Mutating a minibinder against ribosomal protein L30

The target was bacterial 50S ribosomal protein L30: MSGVNKTNGGVIAHALQRLRNQYGFKGSDKEARRLLGICRKVAGNTDKILISSKSLKAHGISAEKLKKLGIPDGKLFAIISRGVVISVMEVAEFRKRNK

The starting design was an 88-residue minibinder: SEEEIRKKVEIFARKLRNAKSSKELLSIIREVIKNSKGFNRDQAKQLLDVIGSQYPKVSKEDRKELNKLSDEFEHLLMKAVMREEEAQ

Structure prediction before any mutation:
């Protein structure tokens, strides 16, 4: 039940569209929601998590899988607010926007 | 007032979902941004979600402008999050 992580949907459409349109995600929308859902689960109570094989390997997301999906390993944050993934952005972009 | 803002958010969500063209959708998003003062975190999140869900309606020509406006509104969401965290 997706509500266990304090959210109704867990990933808003904006986050999916940034992943797809700005970072060239090569999977389906279902795969994108699964990836970001795992990020949400791994992040726990934190407000961001690095999308990396190091942080996500225990949930079946290897470096090879990230490469297949077109995701640069360790270069993107998933941004989370109250247990919902609201955006995806490069680490450098995040730091510029959130000094 | 909070009730006026809540009604405005509901109207914007409906207008976004009912937009019939890329041009109409972009115009509504510009209105959302212009009238976003006072939106709380949940309201901004709701509208950003609705905006993102409308991407299939948008022509290839207009996708760049949509991304720009969506990112502008995301920035407003992040400000609302910061205001609410400071109030705690």
């Amino acid at each position: 039940m997706s509500g266990v992580n304090k959210t109704n949907g867990g990933v808003i459409a904006h986050a999916l569209q940034r992943l797809r349109n700005q970072y060239g995600f090569k999977g389906s929308d279902k795969e994108a929601r699964r990836l970001l859902g795992i990020c949400r689960k791994v992040a726990g109570n934190t407000d961001k998590i690095l999308i990396s094989s190091k942080s996500l390997k225990a949930h079946g997301i290897s470096a090879e899988k990230l490469k297949k999906l077109g995701i640069p390993d360790g270069k993107l944050f998933a941004i989370i607010s109250r247990g919902v993934v609201i955006s995806v952005m490069e680490v450098a972009e995040f730091r510029k926007r959130n000094k | 007032s909070e009730e006026e803002i809540r009604k405005k958010v509901e109207i914007f969500a409906r207008k976004l979902r009912n937009a019939k063209s890329s041009k109409e959708l972009l115009s509504i998003i510009r209105e959302v941004i212009k009238n976003s003062k006072g939106f709380n975190r949940d309201q901004a999140k709701q509208l950003l979600d609705v905006i993102g869900s409308q991407y299939p309606k948008v022509s290839k020509e207009d996708r760049k402008e949509l991304n720009k406006l969506s990112d502008e509104f995301e920035h407003l969401l992040m400000k609302a999050v910061m205001r609410e965290e400071e109030a705690q």

The binder met the target with its third and fourth helices. Helix 3 ran from the target's Ser81, Arg82 and Ile86, past Ile12, Ala13 and His14, to Gln17 and Asn21. Helix 4 set acidic side chains against the target's Arg18 and Arg97, and greasy ones against its Ile79 and Ile86.

Every structure and outcome here was predicted by computer, and none was tested in the lab. Each mutant was compared with the parent sequence, meaning the best design up to that point.

Mutant 1. E84F put an aromatic ring on helix 4 in place of a glutamate that only grazed the target's Arg82. The mutant was predicted to bind worse. Phe84 found no lasting contact with the target, so it may have been an exposed hydrophobic group with nothing to bury itself against, though the contacts say little about the loss.

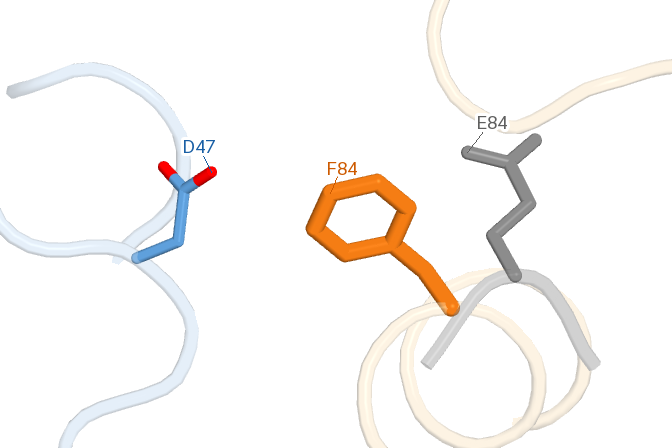
E84F near the target's Asp47, with the old binder laid onto the new pose, the old side chain in gray, the new one in orange and target residues in blue. Each close-up shows one of several predicted models, with close polar atoms joined by dashes; the discussion ignores those that don't recur across predictions.

Mutant 2. V81Y enlarged a helix 4 valine that lay just within reach of the target's Ser81. By the score, the result was inferior. Tyrosine touched Ser81 as lightly as valine had, while elsewhere the binder's Lys45 picked up packing against the target's Val84. The extra bulk apparently bought no interface of its own, but these contacts do not explain the decline.

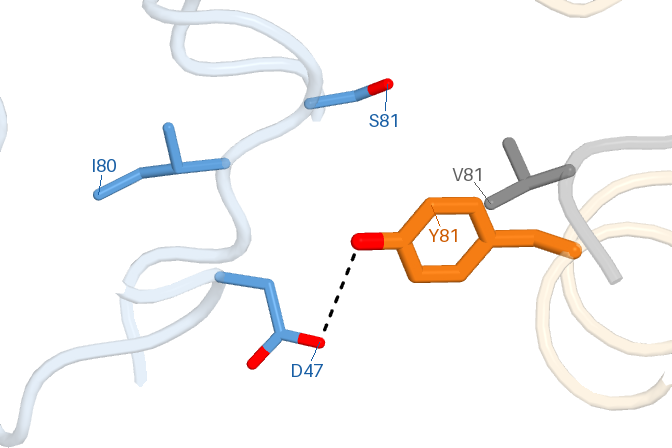
V81Y with the target's Asp47, Ile80 and Ser81.

Mutant 3. D49F, G52N and Y55S came together on helix 3. Asp49 had packed on the target's Ile12 and hydrogen-bonded to the backbone of Ala13. Gly52 had skimmed the target's Ala13, His14 and Gln17, and Tyr55 had rested on Gln17 and Asn21. Predicted binding was far worse, and the binder could no longer be placed with confidence. Phenylalanine cannot make aspartate's hydrogen bond, asparagine needs more room than glycine, and serine lacks tyrosine's broad face, so any of the three could have contributed.

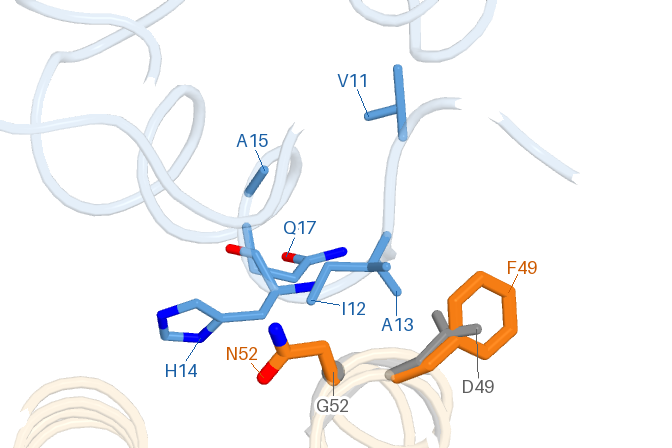
D49F and G52N, laid onto the parent's pose, beside the target's stretch from Val11 to Ala15 and its Gln17.

Mutant 4. D49E, on its own, lengthened the side chain that met the target's Ile12 and Ala13 by one carbon and kept its charge. This mutant was far inferior by the score, with no reliable binding geometry. Negative charge alone was evidently not enough here. A hydrogen bond to a backbone has strict demands on distance and angle, and the longer glutamate probably could not meet them.

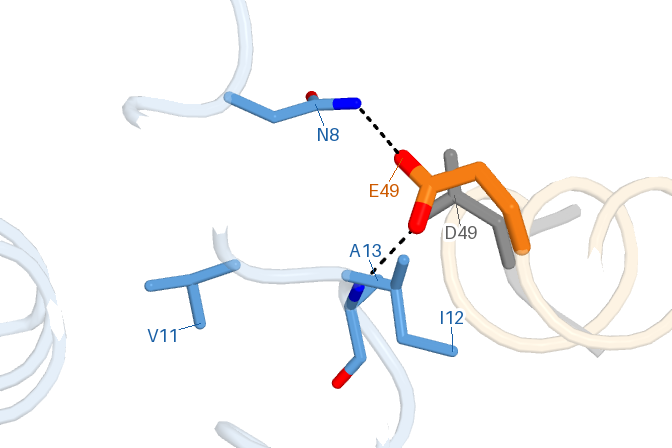
D49E with the target's Asn8, Val11, Ile12 and Ala13.

Mutant 5. D49N was combined with D71G and M78I. Besides Asp49's hold on the target's Ile12 and Ala13, these altered two helix 4 residues: Asp71, which had a salt bridge to the target's Arg18 and a hydrogen bond to Gln22, and Met78, which packed on Ile79. The trio was predicted to bind much worse, and its placement was uncertain. Two carboxylates vanished at once, and glycine tends to loosen a helix, so the cause could not be narrowed to one mutation.

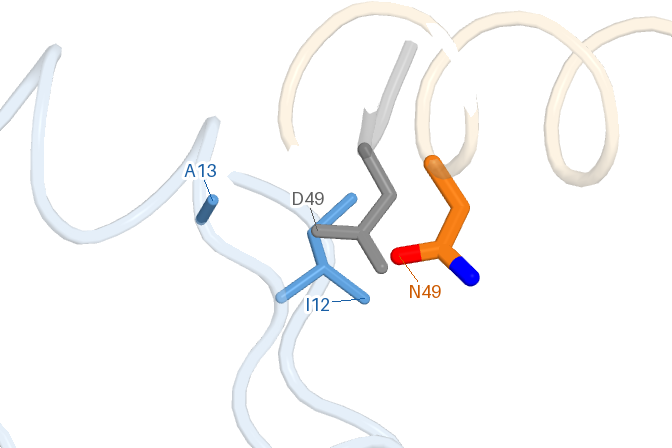
D49N next to the target's Ile12 and Ala13.

Mutant 6. L48H, G52K and E84Y replaced a leucine packed against the target's Ile12 and His14, the glycine beside Ala13, His14 and Gln17, and the glutamate at the fringe of Arg82. The score put the mutant far below the parent sequence, and no trustworthy pose emerged. Histidine may have been too polar for the leucine's seat, or lysine too long for the glycine's, but neither was tested alone.

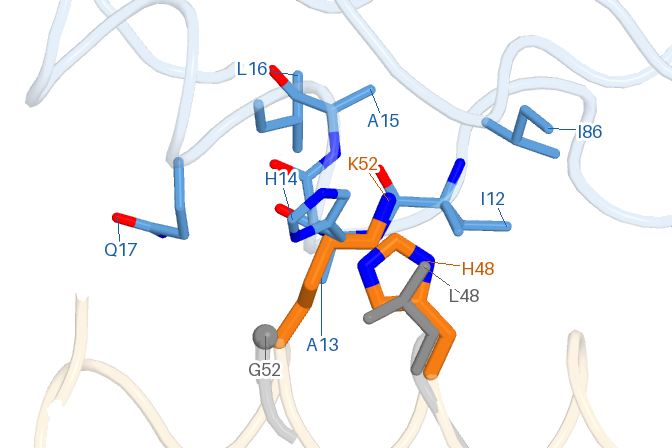
L48H and G52K, laid onto the parent's pose, with the target's Ile12 through Gln17 and Ile86.

Mutant 7. K8Q changed a helix 1 lysine that had no regular contact with the target. With it came D49N, at the contact with the target's Ile12 and Ala13, and D71S, at the contact with Arg18 and Gln22. The prediction was for far worse binding, without a dependable pose. Asparagine keeps roughly aspartate's shape but trades a charged oxygen for a hydrogen bond donor, which might suit the target's backbone poorly. As in mutant 5, however, the Asp71 salt bridge was removed too, so the two effects stayed entangled.

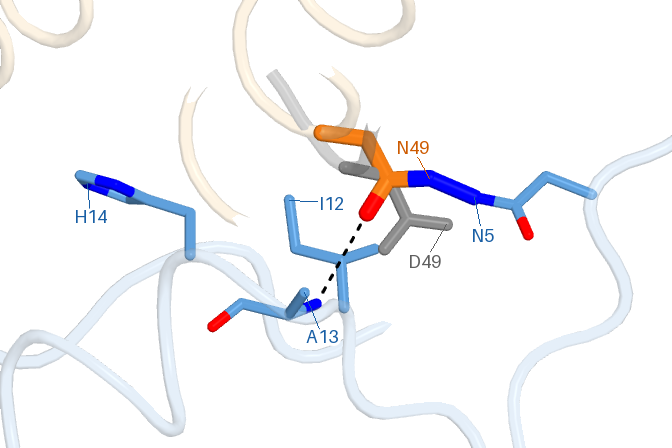
D49N among the target's Asn5, Ile12, Ala13 and His14.

Mutant 8. D42E lengthened the binder's salt bridge partner for the target's Arg82, L48N replaced the leucine on Ile12 and His14, and H75N replaced a histidine that brushed Arg97. The combination proved far inferior by the score, and the complex was not confidently modelled. A small polar amide is a poor substitute for leucine against an isoleucine, which made L48N a plausible but unproven cause.

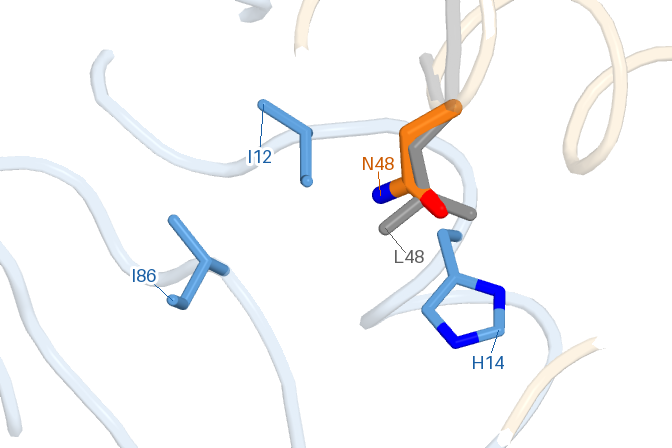
L48N facing the target's Ile12, His14 and Ile86.

Mutant 9. M78I, this time alone, swapped the methionine on the target's Ile79 for another hydrophobic residue. It was predicted to bind worse. Ile78 still packed on Ile79, so no lost contact explained the result. Isoleucine is shorter and branches close to the backbone, and it may have fitted the surface less closely than a flexible methionine.

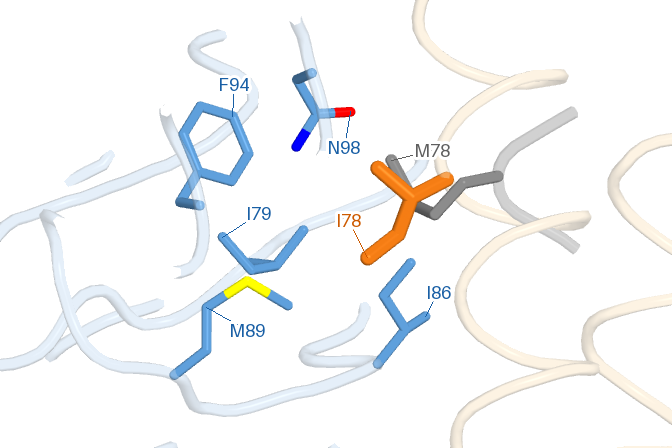
M78I with the target's Ile79, Ile86, Met89, Phe94 and Asn98.

Mutant 10. G52Q gave a side chain to the glycine that passed lightly over the target's Ala13, His14 and Gln17. That one mutation left the design far inferior by the score, with no convincing pose. The likeliest reading is that helix 3 came so close to the target here that glutamine had no room, which would also fit the asparagine and lysine in mutants 3 and 6. A residue with few contacts can matter because of the space it leaves.

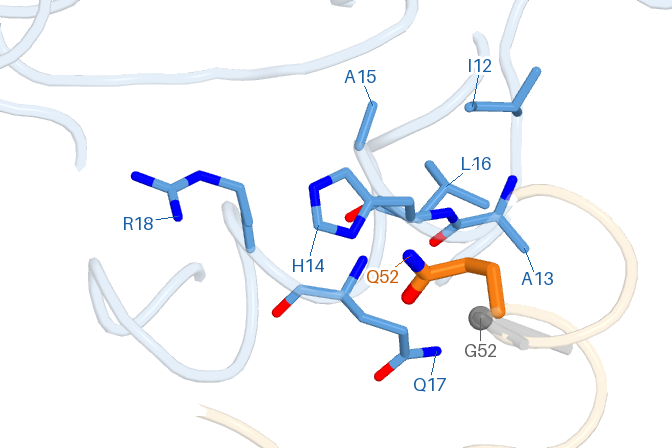
G52Q, laid onto the parent's pose, against the target's Ile12 through Arg18.

Mutant 11. D42R reversed the charge paired with the target's Arg82, and L48F enlarged the residue on Ile12 and His14. E74F replaced a glutamate that packed on and hydrogen-bonded to the target's His14 and Ser87 and formed salt bridges with Arg18 and Arg97. Binding was predicted to be far worse, and the binder's position was left in doubt. Arginine facing arginine, a crowded ring at position 48 and the loss of a whole polar network were all possible reasons.

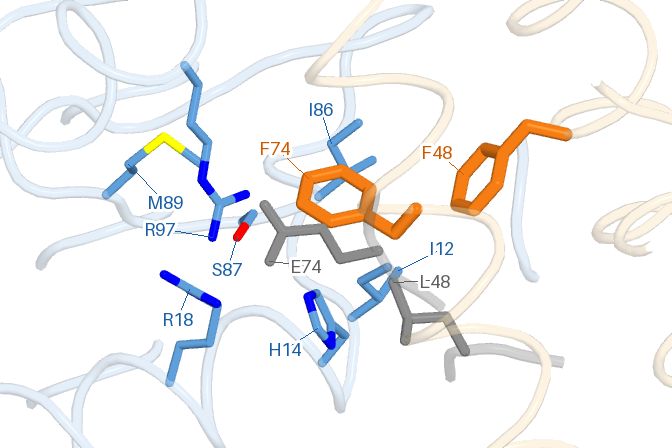
E74F and L48F with the target's Ile12, His14, Arg18, Ile86, Ser87, Met89 and Arg97.

Mutant 12. K45I replaced a helix 3 lysine that hydrogen-bonded to the backbone of the target's Ser81 and packed on Ile86. The mutant was far superior by the score and became the parent sequence. Ile45 gave up the hydrogen bond and packed on both Ser81 and Ile86. The spot probably favored a compact hydrophobic side chain, which could cover Ile86 without bringing a positive charge close to an already basic target.

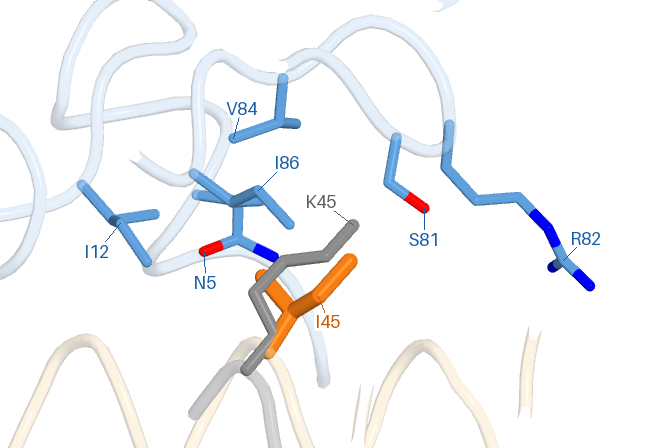
K45I with the target's Asn5, Ile12, Ser81, Arg82, Val84 and Ile86.

Mutant 13. H75D, V81I and M82K all fell on helix 4. In the current parent, the binder's His75 packed on the target's Arg97, while its Val81 and Met82 made only glancing contact with the target's Ser81 and Asn98, respectively. This mutant was predicted to bind better, and all three mutations were carried forward. Asp75 formed a salt bridge with Arg97, Ile81 lightly touched Ser81 and Ile86, and Lys82 held no stable contact. Elsewhere, the binder's Arg41 gained a hydrogen bond to Ser81 as Ile45 stopped packing there, and Asp71 gained a backbone hydrogen bond with Arg97 while coming near the like-charged Glu93 of the target. The new salt bridge was an appealing explanation, but no mutant isolated it.

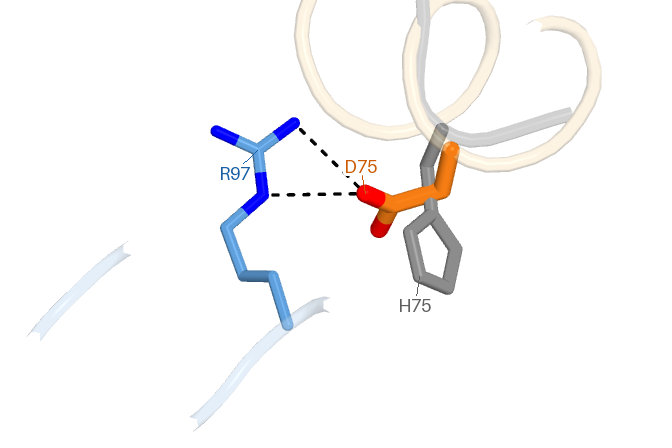
H75D beside the target's Arg97.

Mutant 14. E85K reversed the charge of a helix 4 glutamate that sat near the target's Asp47, also negative. The score was essentially unchanged, and the parent sequence stayed. Lys85 did turn the repulsion into a salt bridge with Asp47. Near the end of the helix, that pair was perhaps too exposed to water to count for much.

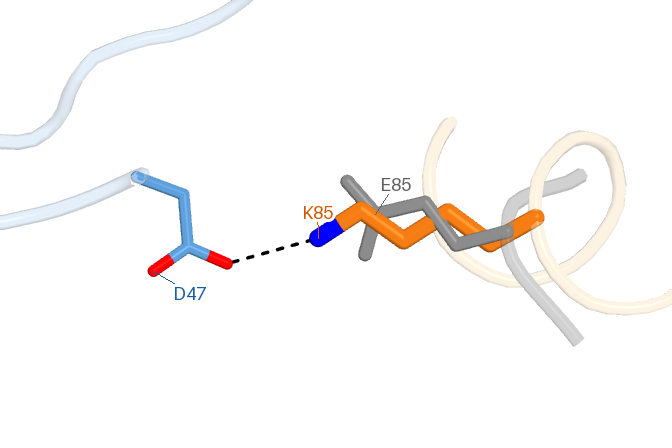
E85K and the target's Asp47.

Mutant 15. Y55F removed the hydroxyl from the ring lying on the target's Gln17 and Asn21. The mutant was predicted to bind about as well as the parent and was not kept. Phe55 packed on the same two residues, and the binder's Asn67 gained a hydrogen bond to Gln17. The ring seemed to supply the contact, with little help from the hydroxyl.

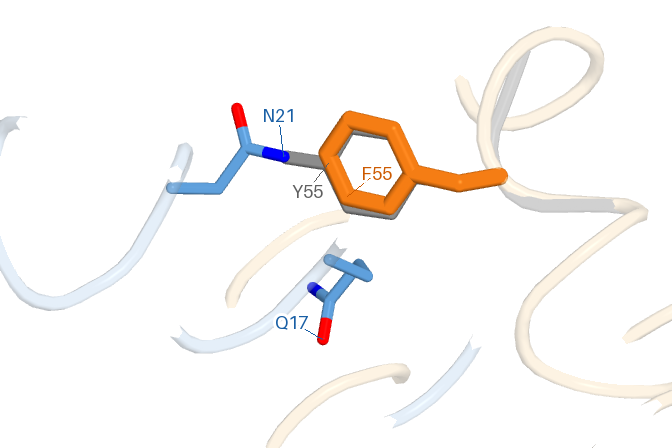
Y55F over the target's Gln17 and Asn21.

Mutant 16. G52K, N67Y and K82F altered the glycine next to the target's Ala13, His14 and Gln17, an asparagine at the edge of Gln22, and a lysine with no consistent target contact. By the score the mutant was far inferior, and it lacked a credible pose. Crowding at position 52 would fit mutant 10, although the two new aromatic residues could also have played a part.

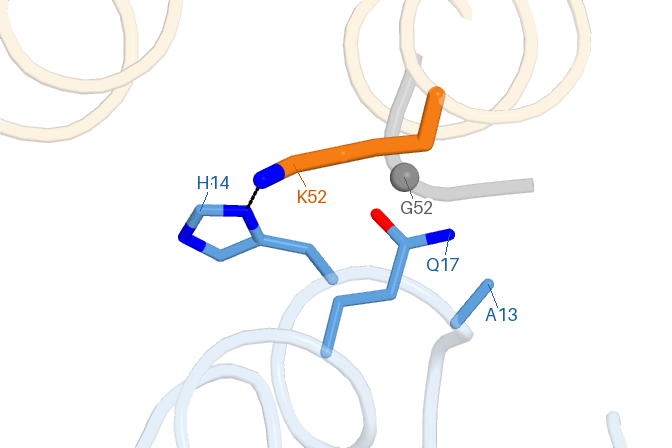
G52K with the target's Ala13, His14 and Gln17.

The best design overall was mutant 13, carrying K45I, H75D, V81I and M82K. It was far superior to the start by the score, and its interface was predicted with confidence.

Its sequence was: SEEEIRKKVEIFARKLRNAKSSKELLSIIREVIKNSKGFNRDQAIQLLDVIGSQYPKVSKEDRKELNKLSDEFEDLLMKAIKREEEAQ

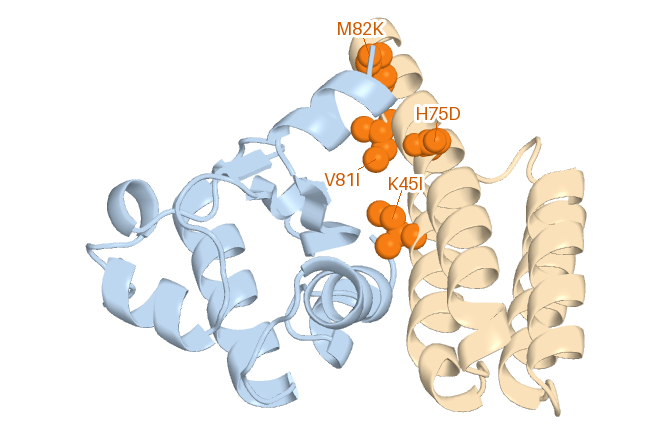
The final complex, with the target in pale blue, the binder in pale orange and the side chains that differ from the start as orange spheres.

For this target, the predictions favored a close-fitting helix 3. Position 45 preferred isoleucine to lysine, ending up against the target's Ile12 and Ile86. Asp49 packed on Ile12 and hydrogen-bonded to Asn8 and the Ala13 backbone, and even glutamate could not replace it. Position 52 was best left as glycine. Leu48 also looked worth keeping, though it was only changed alongside other residues, and either tyrosine or phenylalanine served at position 55. The binder's Arg41 and Asp42 met the target's Ser81 and Arg82.

On helix 4, the favored design offered acids and hydrophobic packing. Asp71 paired with the target's Arg18 and Arg97, Glu74 with His14, Ser87 and Arg97, and Asp75 with Arg97, though none of these acids was tested singly. Leu77 covered the target's Ile86, and methionine suited position 78, against Ile79, better than isoleucine did. The predictions argued against altering Asp49, adding bulk at position 52, stripping the acids from helix 4, or putting aromatic rings at the binder's positions 81 and 84, where they found little to pack against.